The target is a DUF4913 domain-containing protein from Streptomycetaceae, and the chain studied here may be just one domain of it.

Target sequence: MSAGHGEGPTLDERVRRWEWFVSEVEEGFDTTWVWEYDQDIRCRDWLHDAWPILTERIRAHYQGELDALDDRFLAATAPIRPHGAGAVANPERWWRHRYPQRVSGTRREDHLPPTWSPTPAYVEL

Its site spans helices and neighbouring loops, where tryptophans lie among acidic side chains and a few arginines. The binder is a 63-residue minibinder that meets this surface with two helices and a loop.

Starting sequence: MTAKQRRLARNIYKDLDYLERYVAMVASGGSSEDDPNLTPARAAVVTEWLREDTEELIEELAQ

The predicted pose of the binder on its target:
């Protein structure tokens, strides 16, 4: 298979990272890491960018799981409202315009982004 | 694995991932101007968190 440059373990690792992140957001995103939220989502960017160059067999293998994870993320998050222009940058990257409904952690909880409105519910984990 | 152990393992992974990215940036001649989230002050704090998270996980597993 010609996926050698994409490496099979790399794809699976990206799906696992997305799964871990989705699970955290469902439980309560740890606000200790709020500055890393944008970084945590990048595994999903990679999956989007890689998707067209995967083989049909590989896409079919992961499609159900990715769809289920995306549905869980949508259920656990709320939309970030656009500012100014009224249009969102990169609308095809819908996950980047979502924020957690539930947050946890005690280290930096008072520094949530102002765009996370209404404020997420704080939960004890 | 308990939910607490899972969360500690996840935090240790995040600690290590942050530090690896910070070291890679510095090793390539970069600085916080290239990625404002990767700063020496935060790297120092994350190193301390890594120690604390690891010690806490060890204590959890010893029970």
């Amino acid at each position: 298979m010609s996926a050698g440059h994409g490496e099979g373990p790399t794809l699976d690792e990206r799906v696992r990272r997305w799964e871990w992140f989705v699970s955290e957001v469902e439980e309560g995103f740890d606000t200790t890491w709020v500055w890393e939220y944008d970084q945590d989502i990048r595994c999903r960017d990679w999956l989007h960018d890689a998707w067209p160059i995967l083989t049909e067999r590989i896409r079919a293998h992961y499609q159900g799981e990715l769809d289920a994870l995306d549905d869980r993320f949508l259920a656990a998050t709320a939309p970030i409202r656009p500012h100014g222009a009224g249009a969102v940058a990169n609308p095809e990257r819908w996950w980047r315009h979502r924020y957690p409904q539930r947050v946890s952690g005690t280290r930096r909880e008072d520094h949530l982004p102002p765009t996370w409105s209404p404020t997420p519910a704080y939960v004890e984990l | 694995m308990t939910a607490k152990q899972r969360r500690l393992a996840r935090n240790i992974y995040k600690d290590l991932d942050y530090l690896e990215r910070y070291v890679a940036m510095v090793a390539s001649g970069g600085s916080s101007e290239d990625d404002p989230n990767l700063t020496p002050a935060r790297a120092a704090v994350v190193t301390e968190w890594l120690r604390e998270d690891t010690e806490e996980l060890i204590e959890e597993l010893a029970q």

All structures and effects on binding described here are computed with a model, not measured.

At the start, the binder's first helix pairs Arg6, Arg10, Lys14 and Arg21 with an acidic patch formed by the target's Glu24, Glu27, Glu36 and Asp40. Its second helix rests on the target's Trp33, Trp35 and Arg107. Each mutant is made from the current lead, the best binder design so far.

The first mutant carries Arg42Glu, in the second helix, where the arginine lies against target Trp35. Computed binding goes down sharply, and the model cannot place the binder with confidence. An aromatic ring is a good partner for a guanidinium group and a poor one for a carboxylate, which may explain the loss.

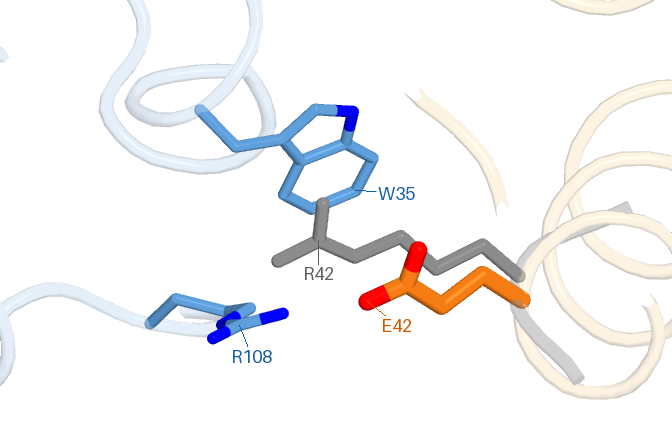
Arg42Glu is laid onto the earlier pose near target Trp35 and Arg108, with the old side chain gray, the new one orange and target residues blue. Dashes in these pictures mark polar contacts in a single prediction; the text follows the consensus of the predictions, so the two can differ.

Arg7Gln and Tyr18Val come together in the first helix, where Arg7 touches target Leu125 and Tyr18 leans on target Glu36. Computed binding goes up by a wide margin, making this the current lead. Gln7 hydrogen-bonds to the target's Asp30 and Ser104 and touches its Thr106 and Leu125, while Val18 fits against its Trp35 and Glu36. Binder Asn11 gains a hydrogen bond to target Thr106, though binder Arg10 loses its salt bridge to target Glu24. The amide and the compact valine may seat the helix better, but their contributions cannot be separated.

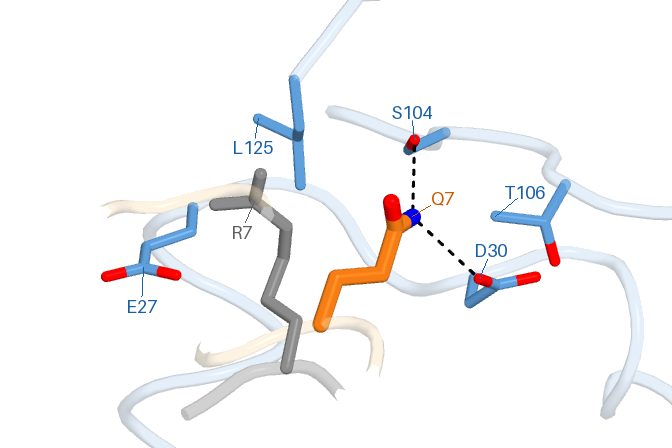
Arg7Gln is shown with target Asp30, Ser104, Thr106 and Leu125.

Arg10Leu replaces a first-helix arginine that lies across the target's Trp20 and Glu24 and pairs with its Glu27. The result is a steep fall in computed binding, with no reliable arrangement of the complex. Leucine offers hydrocarbon surface but lacks the reach and charge that this acidic spot probably requires.

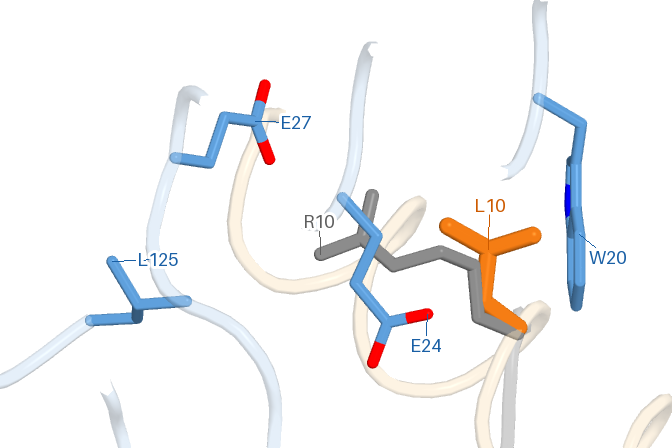
Arg10Leu is overlaid on the earlier pose beside target Trp20, Glu24 and Glu27.

Val45Ile and Thr47Ala alter second-helix residues that make no lasting contact with the target. Computed binding goes far down, and the binder's position becomes uncertain. The contacts do not explain why.

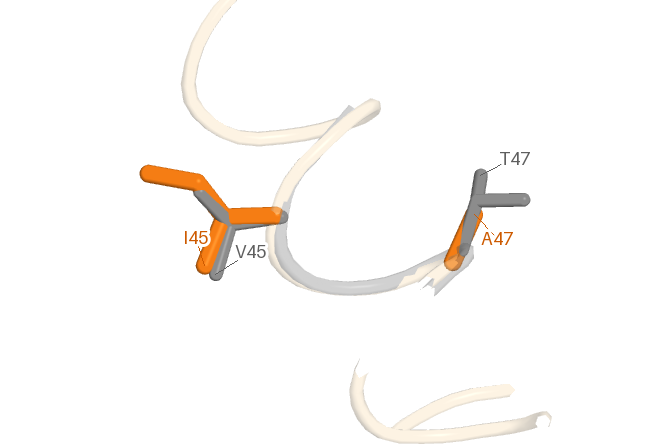
Val45Ile and Thr47Ala are overlaid on the earlier pose, with no target residue near enough to draw.

The next mutant combines Tyr13Met with Arg42Tyr. Tyr13, in the first helix, hydrogen-bonds to target Arg17 and rests on target Trp20, while Arg42 meets target Trp35. Computed binding drops heavily, leaving no dependable structure. Methionine has neither the ring nor the hydroxyl of tyrosine, but losing Arg42 could matter just as much.

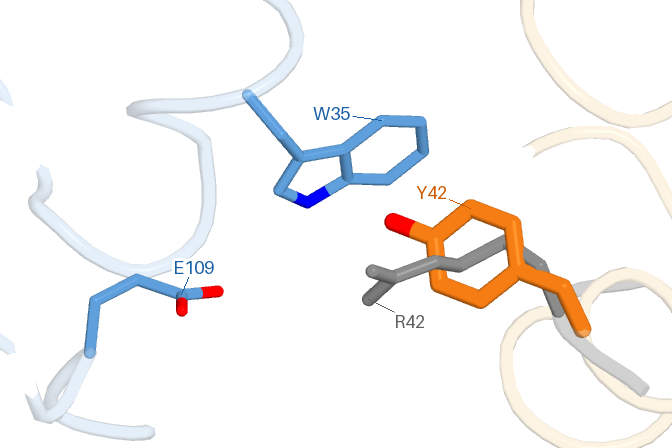
Arg42Tyr is overlaid on the earlier pose near target Trp35 and Glu109.

Gln7Arg, paired with Asp15Glu, restores the original residue where glutamine bonds to target Asp30 and Ser104. Asp15, also in the first helix, touches target Trp33. Computed binding holds about level, and the current lead is retained. Arg7 hydrogen-bonds to the backbone of target Leu125 and Glu15 forms a salt bridge with target Arg107, but binder Asn11 loses its hold on the target's Asp30, Trp33 and Thr106. Gains and losses may cancel, or Val18 may account for much of the earlier rise.

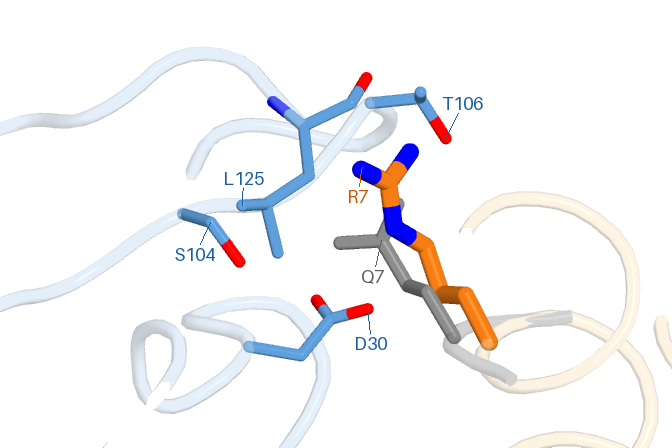
Gln7Arg is shown among target Asp30, Ser104, Thr106 and Leu125.

Arg10Lys and Tyr13Val change neighbours that both touch target Trp20 and that bond to target Glu27 and Arg17, respectively. Computed binding goes down steeply, and no trustworthy complex emerges. Lysine keeps the charge without the flat guanidinium group, and valine cannot make tyrosine's hydrogen bond, so either edit could be responsible.

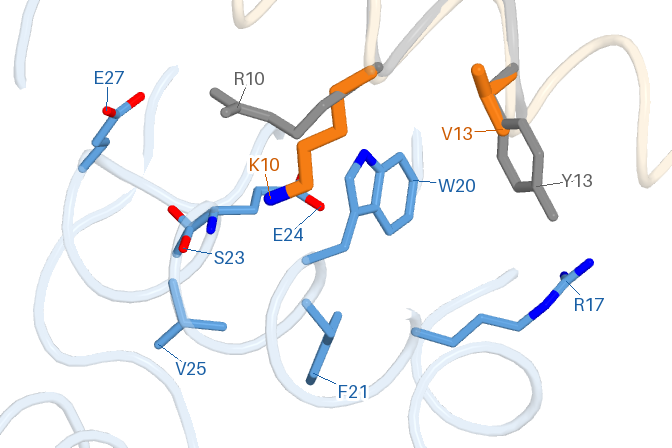
Arg10Lys and Tyr13Val are overlaid on the earlier pose facing target Arg17, Trp20, Glu24 and Glu27.

Val18Leu and Glu52Ile involve both helices. Val18 sits against target Trp35 and Glu36, and Glu52 forms a salt bridge with target Arg107. A large loss of computed binding follows, with the binder's placement unresolved. Leucine may fit poorly in the space valine occupies, while isoleucine cannot sustain an ion pair.

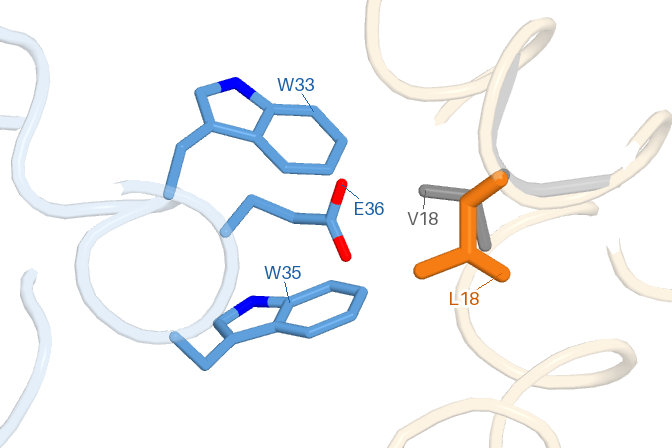
Val18Leu is overlaid on the earlier pose against target Trp33, Trp35 and Glu36.

Trp49Tyr and Glu52Leu both lie in the second helix. Trp49 covers the target's Thr32, Trp33 and Arg107, the last also being the partner of binder Glu52. Computed binding falls far below that of the current lead, and the model settles on no clear complex. The smaller ring, the missing charge or their combination could be the cause.

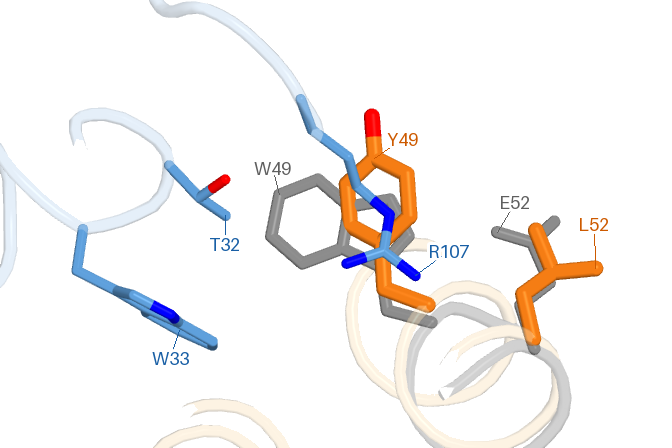
Trp49Tyr and Glu52Leu are overlaid on the earlier pose with target Thr32, Trp33 and Arg107.

Near the start of the first helix, Lys4Leu and Gln7Met replace residues that touch target Leu125, with Gln7 also bonding to target Asp30 and Ser104. Computed binding goes down greatly, and the geometry is too uncertain to read. Despite the target's leucine, this corner may prefer polar partners, as both glutamine and arginine can donate hydrogen bonds from position 7 and methionine cannot.

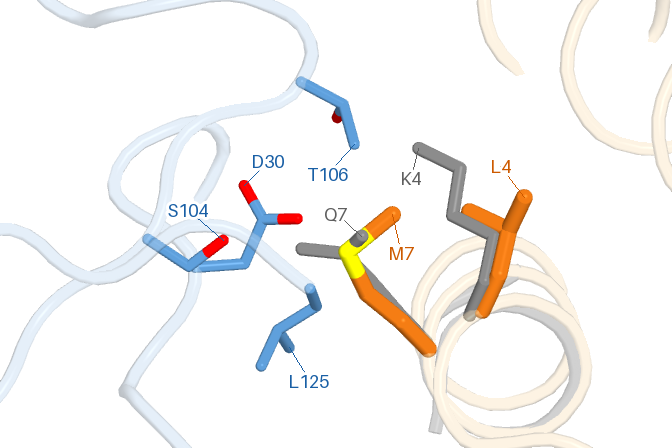
Gln7Met and Lys4Leu are overlaid on the earlier pose near target Asp30, Ser104, Thr106 and Leu125.

Gln7Thr changes the same hydrogen-bonding glutamine, alongside Asn37Met in the binder's loop, where asparagine touches target Trp35. Computed binding plunges, with no credible docking. Threonine is polar but may be too short to reach glutamine's partners, and methionine may disturb the loop.

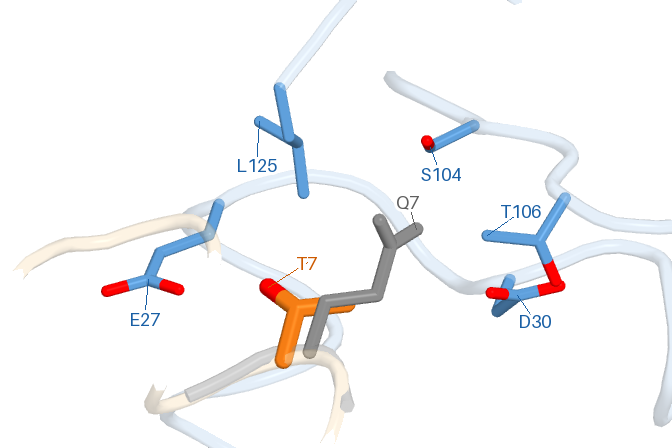
Gln7Thr is overlaid on the earlier pose beside target Asp30, Ser104, Thr106 and Leu125.

In the second helix, Arg42Lys and Asp53Leu replace the arginine on target Trp35 and an aspartate paired with target Arg107. This mutant sends computed binding far down and yields no secure placement. Leucine cannot form the salt bridge, and lysine may lie less well on the indole ring, but neither effect is isolated.

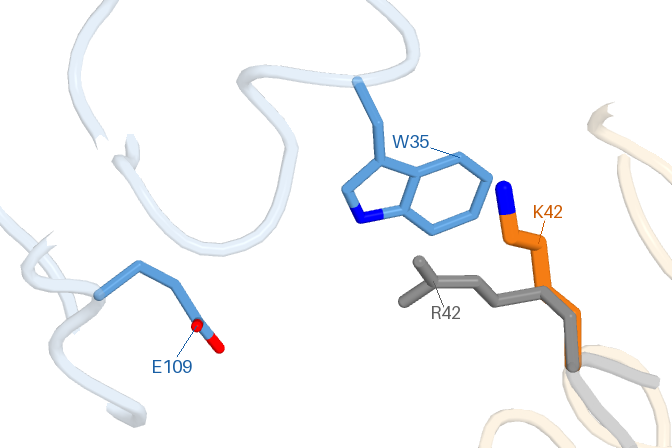
Arg42Lys is shown with target Trp35 and Glu109.

Tyr13Leu removes the ring that meets target Arg17 and Trp20, while Asp35Tyr removes a negative charge in the binder's loop close to target Glu36. Computed binding is much lower, and the complex is poorly defined. Any relief of repulsion is apparently outweighed by the loss of Tyr13 or by new bulk in the loop.

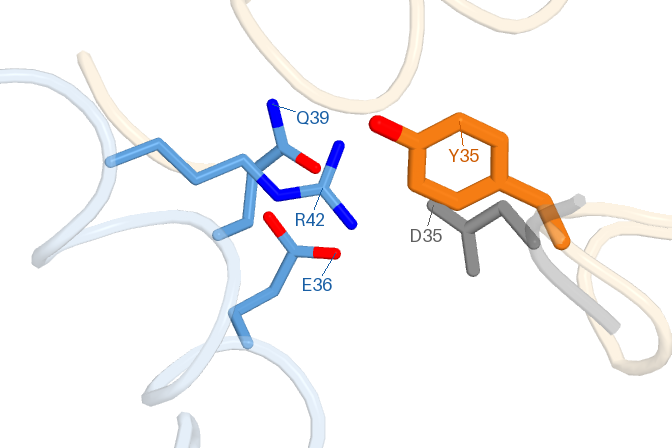
Asp35Tyr is overlaid on the earlier pose near the target's Glu36, Gln39 and Arg42.

Arg10Val and Arg42Tyr replace the arginines resting on target Trp20 and Trp35, the former also paired with target Glu27. Computed binding goes down severely, without a convincing bound structure. This agrees with the single edits at these positions and suggests that arginine suits both.

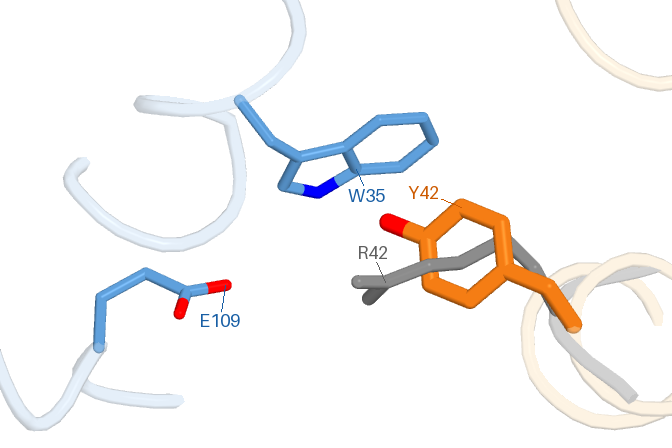
Arg42Tyr is overlaid on the earlier pose beside target Trp35 and Glu109.

Thr47Ala and Trp49Tyr now appear together. Thr47 has no steady partner on the target, whereas Trp49 lies over its Thr32, Trp33 and Arg107. Computed binding goes up, and both edits join the current lead. Tyr49 stays against target Thr32 and Arg107 but leaves target Trp33, and Ala47 makes no lasting contact. Binder Gln7 and Asn11 also let go of target Thr106, so the contacts offer no clear reason for the gain. Since each edit earlier appeared in a losing mutant, suspicion there shifts toward Val45Ile and Glu52Leu, although effects need not be additive.

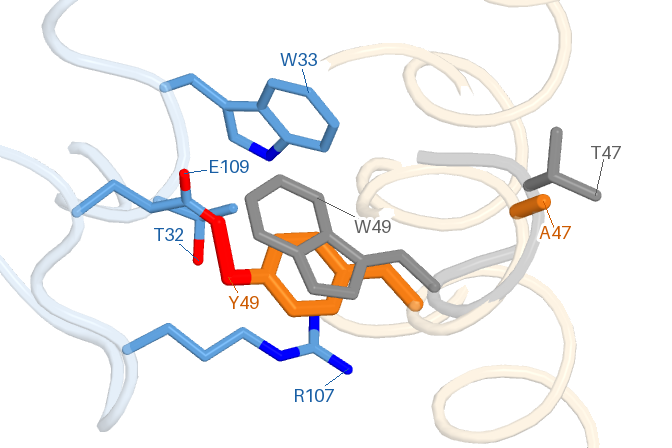
Trp49Tyr and Thr47Ala are shown with target Thr32, Trp33, Arg107 and Glu109.

Asp15Ser alone changes the first-helix aspartate that touches target Trp33. Computed binding rises, and the mutant becomes the current lead. Serine only grazes that tryptophan. Next to it, binder Lys14 trades a salt bridge with target Glu24 for one with target Glu36, and binder Arg42 gains one with target Asp110. Removing a negative charge, which the earlier Asp15Glu preserved, may help the binder settle onto this acidic surface.

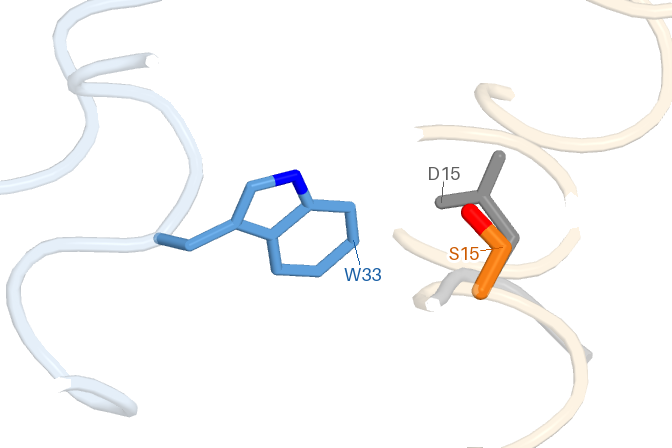
Asp15Ser is shown beside target Trp33.

This last mutant is the best design overall. It carries Arg7Gln, Asp15Ser, Tyr18Val, Thr47Ala and Trp49Tyr, its interface is confidently predicted, and its computed binding is far above that of the start.

Final sequence: MTAKQRQLARNIYKSLDVLERYVAMVASGGSSEDDPNLTPARAAVVAEYLREDTEELIEELAQ

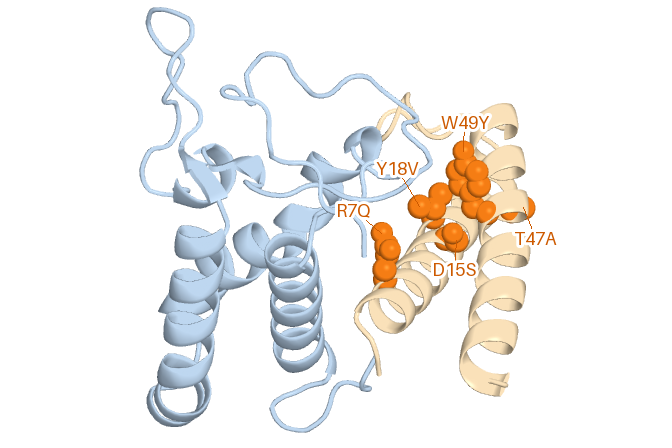
The final complex is shown with the target pale blue, the binder pale orange and side chains that differ from the start as orange spheres.

Against this target, the predictions favor a first helix that presents positive charge to the acidic patch through Arg6, Arg10, Lys14 and Arg21. They also favor arginines that rest on a tryptophan while reaching a carboxylate: binder Arg10 at target Trp20 and Glu27, and binder Arg42 at target Trp35 and Asp110. Single edits support those two arginines, along with a small, neutral serine at position 15.

On the less direct evidence of paired edits, the predictions favor a long hydrogen-bond donor at binder position 7, tyrosine at 13, compact valine at 18, an aromatic ring at 49 (best as tyrosine alongside Ala47), and acids at 52 and 53 facing target Arg107. They argue against reversing the charge at 42 or exchanging the binder's salt-bridging and hydrogen-bonding side chains for hydrophobic ones, however inviting the target's tryptophans look.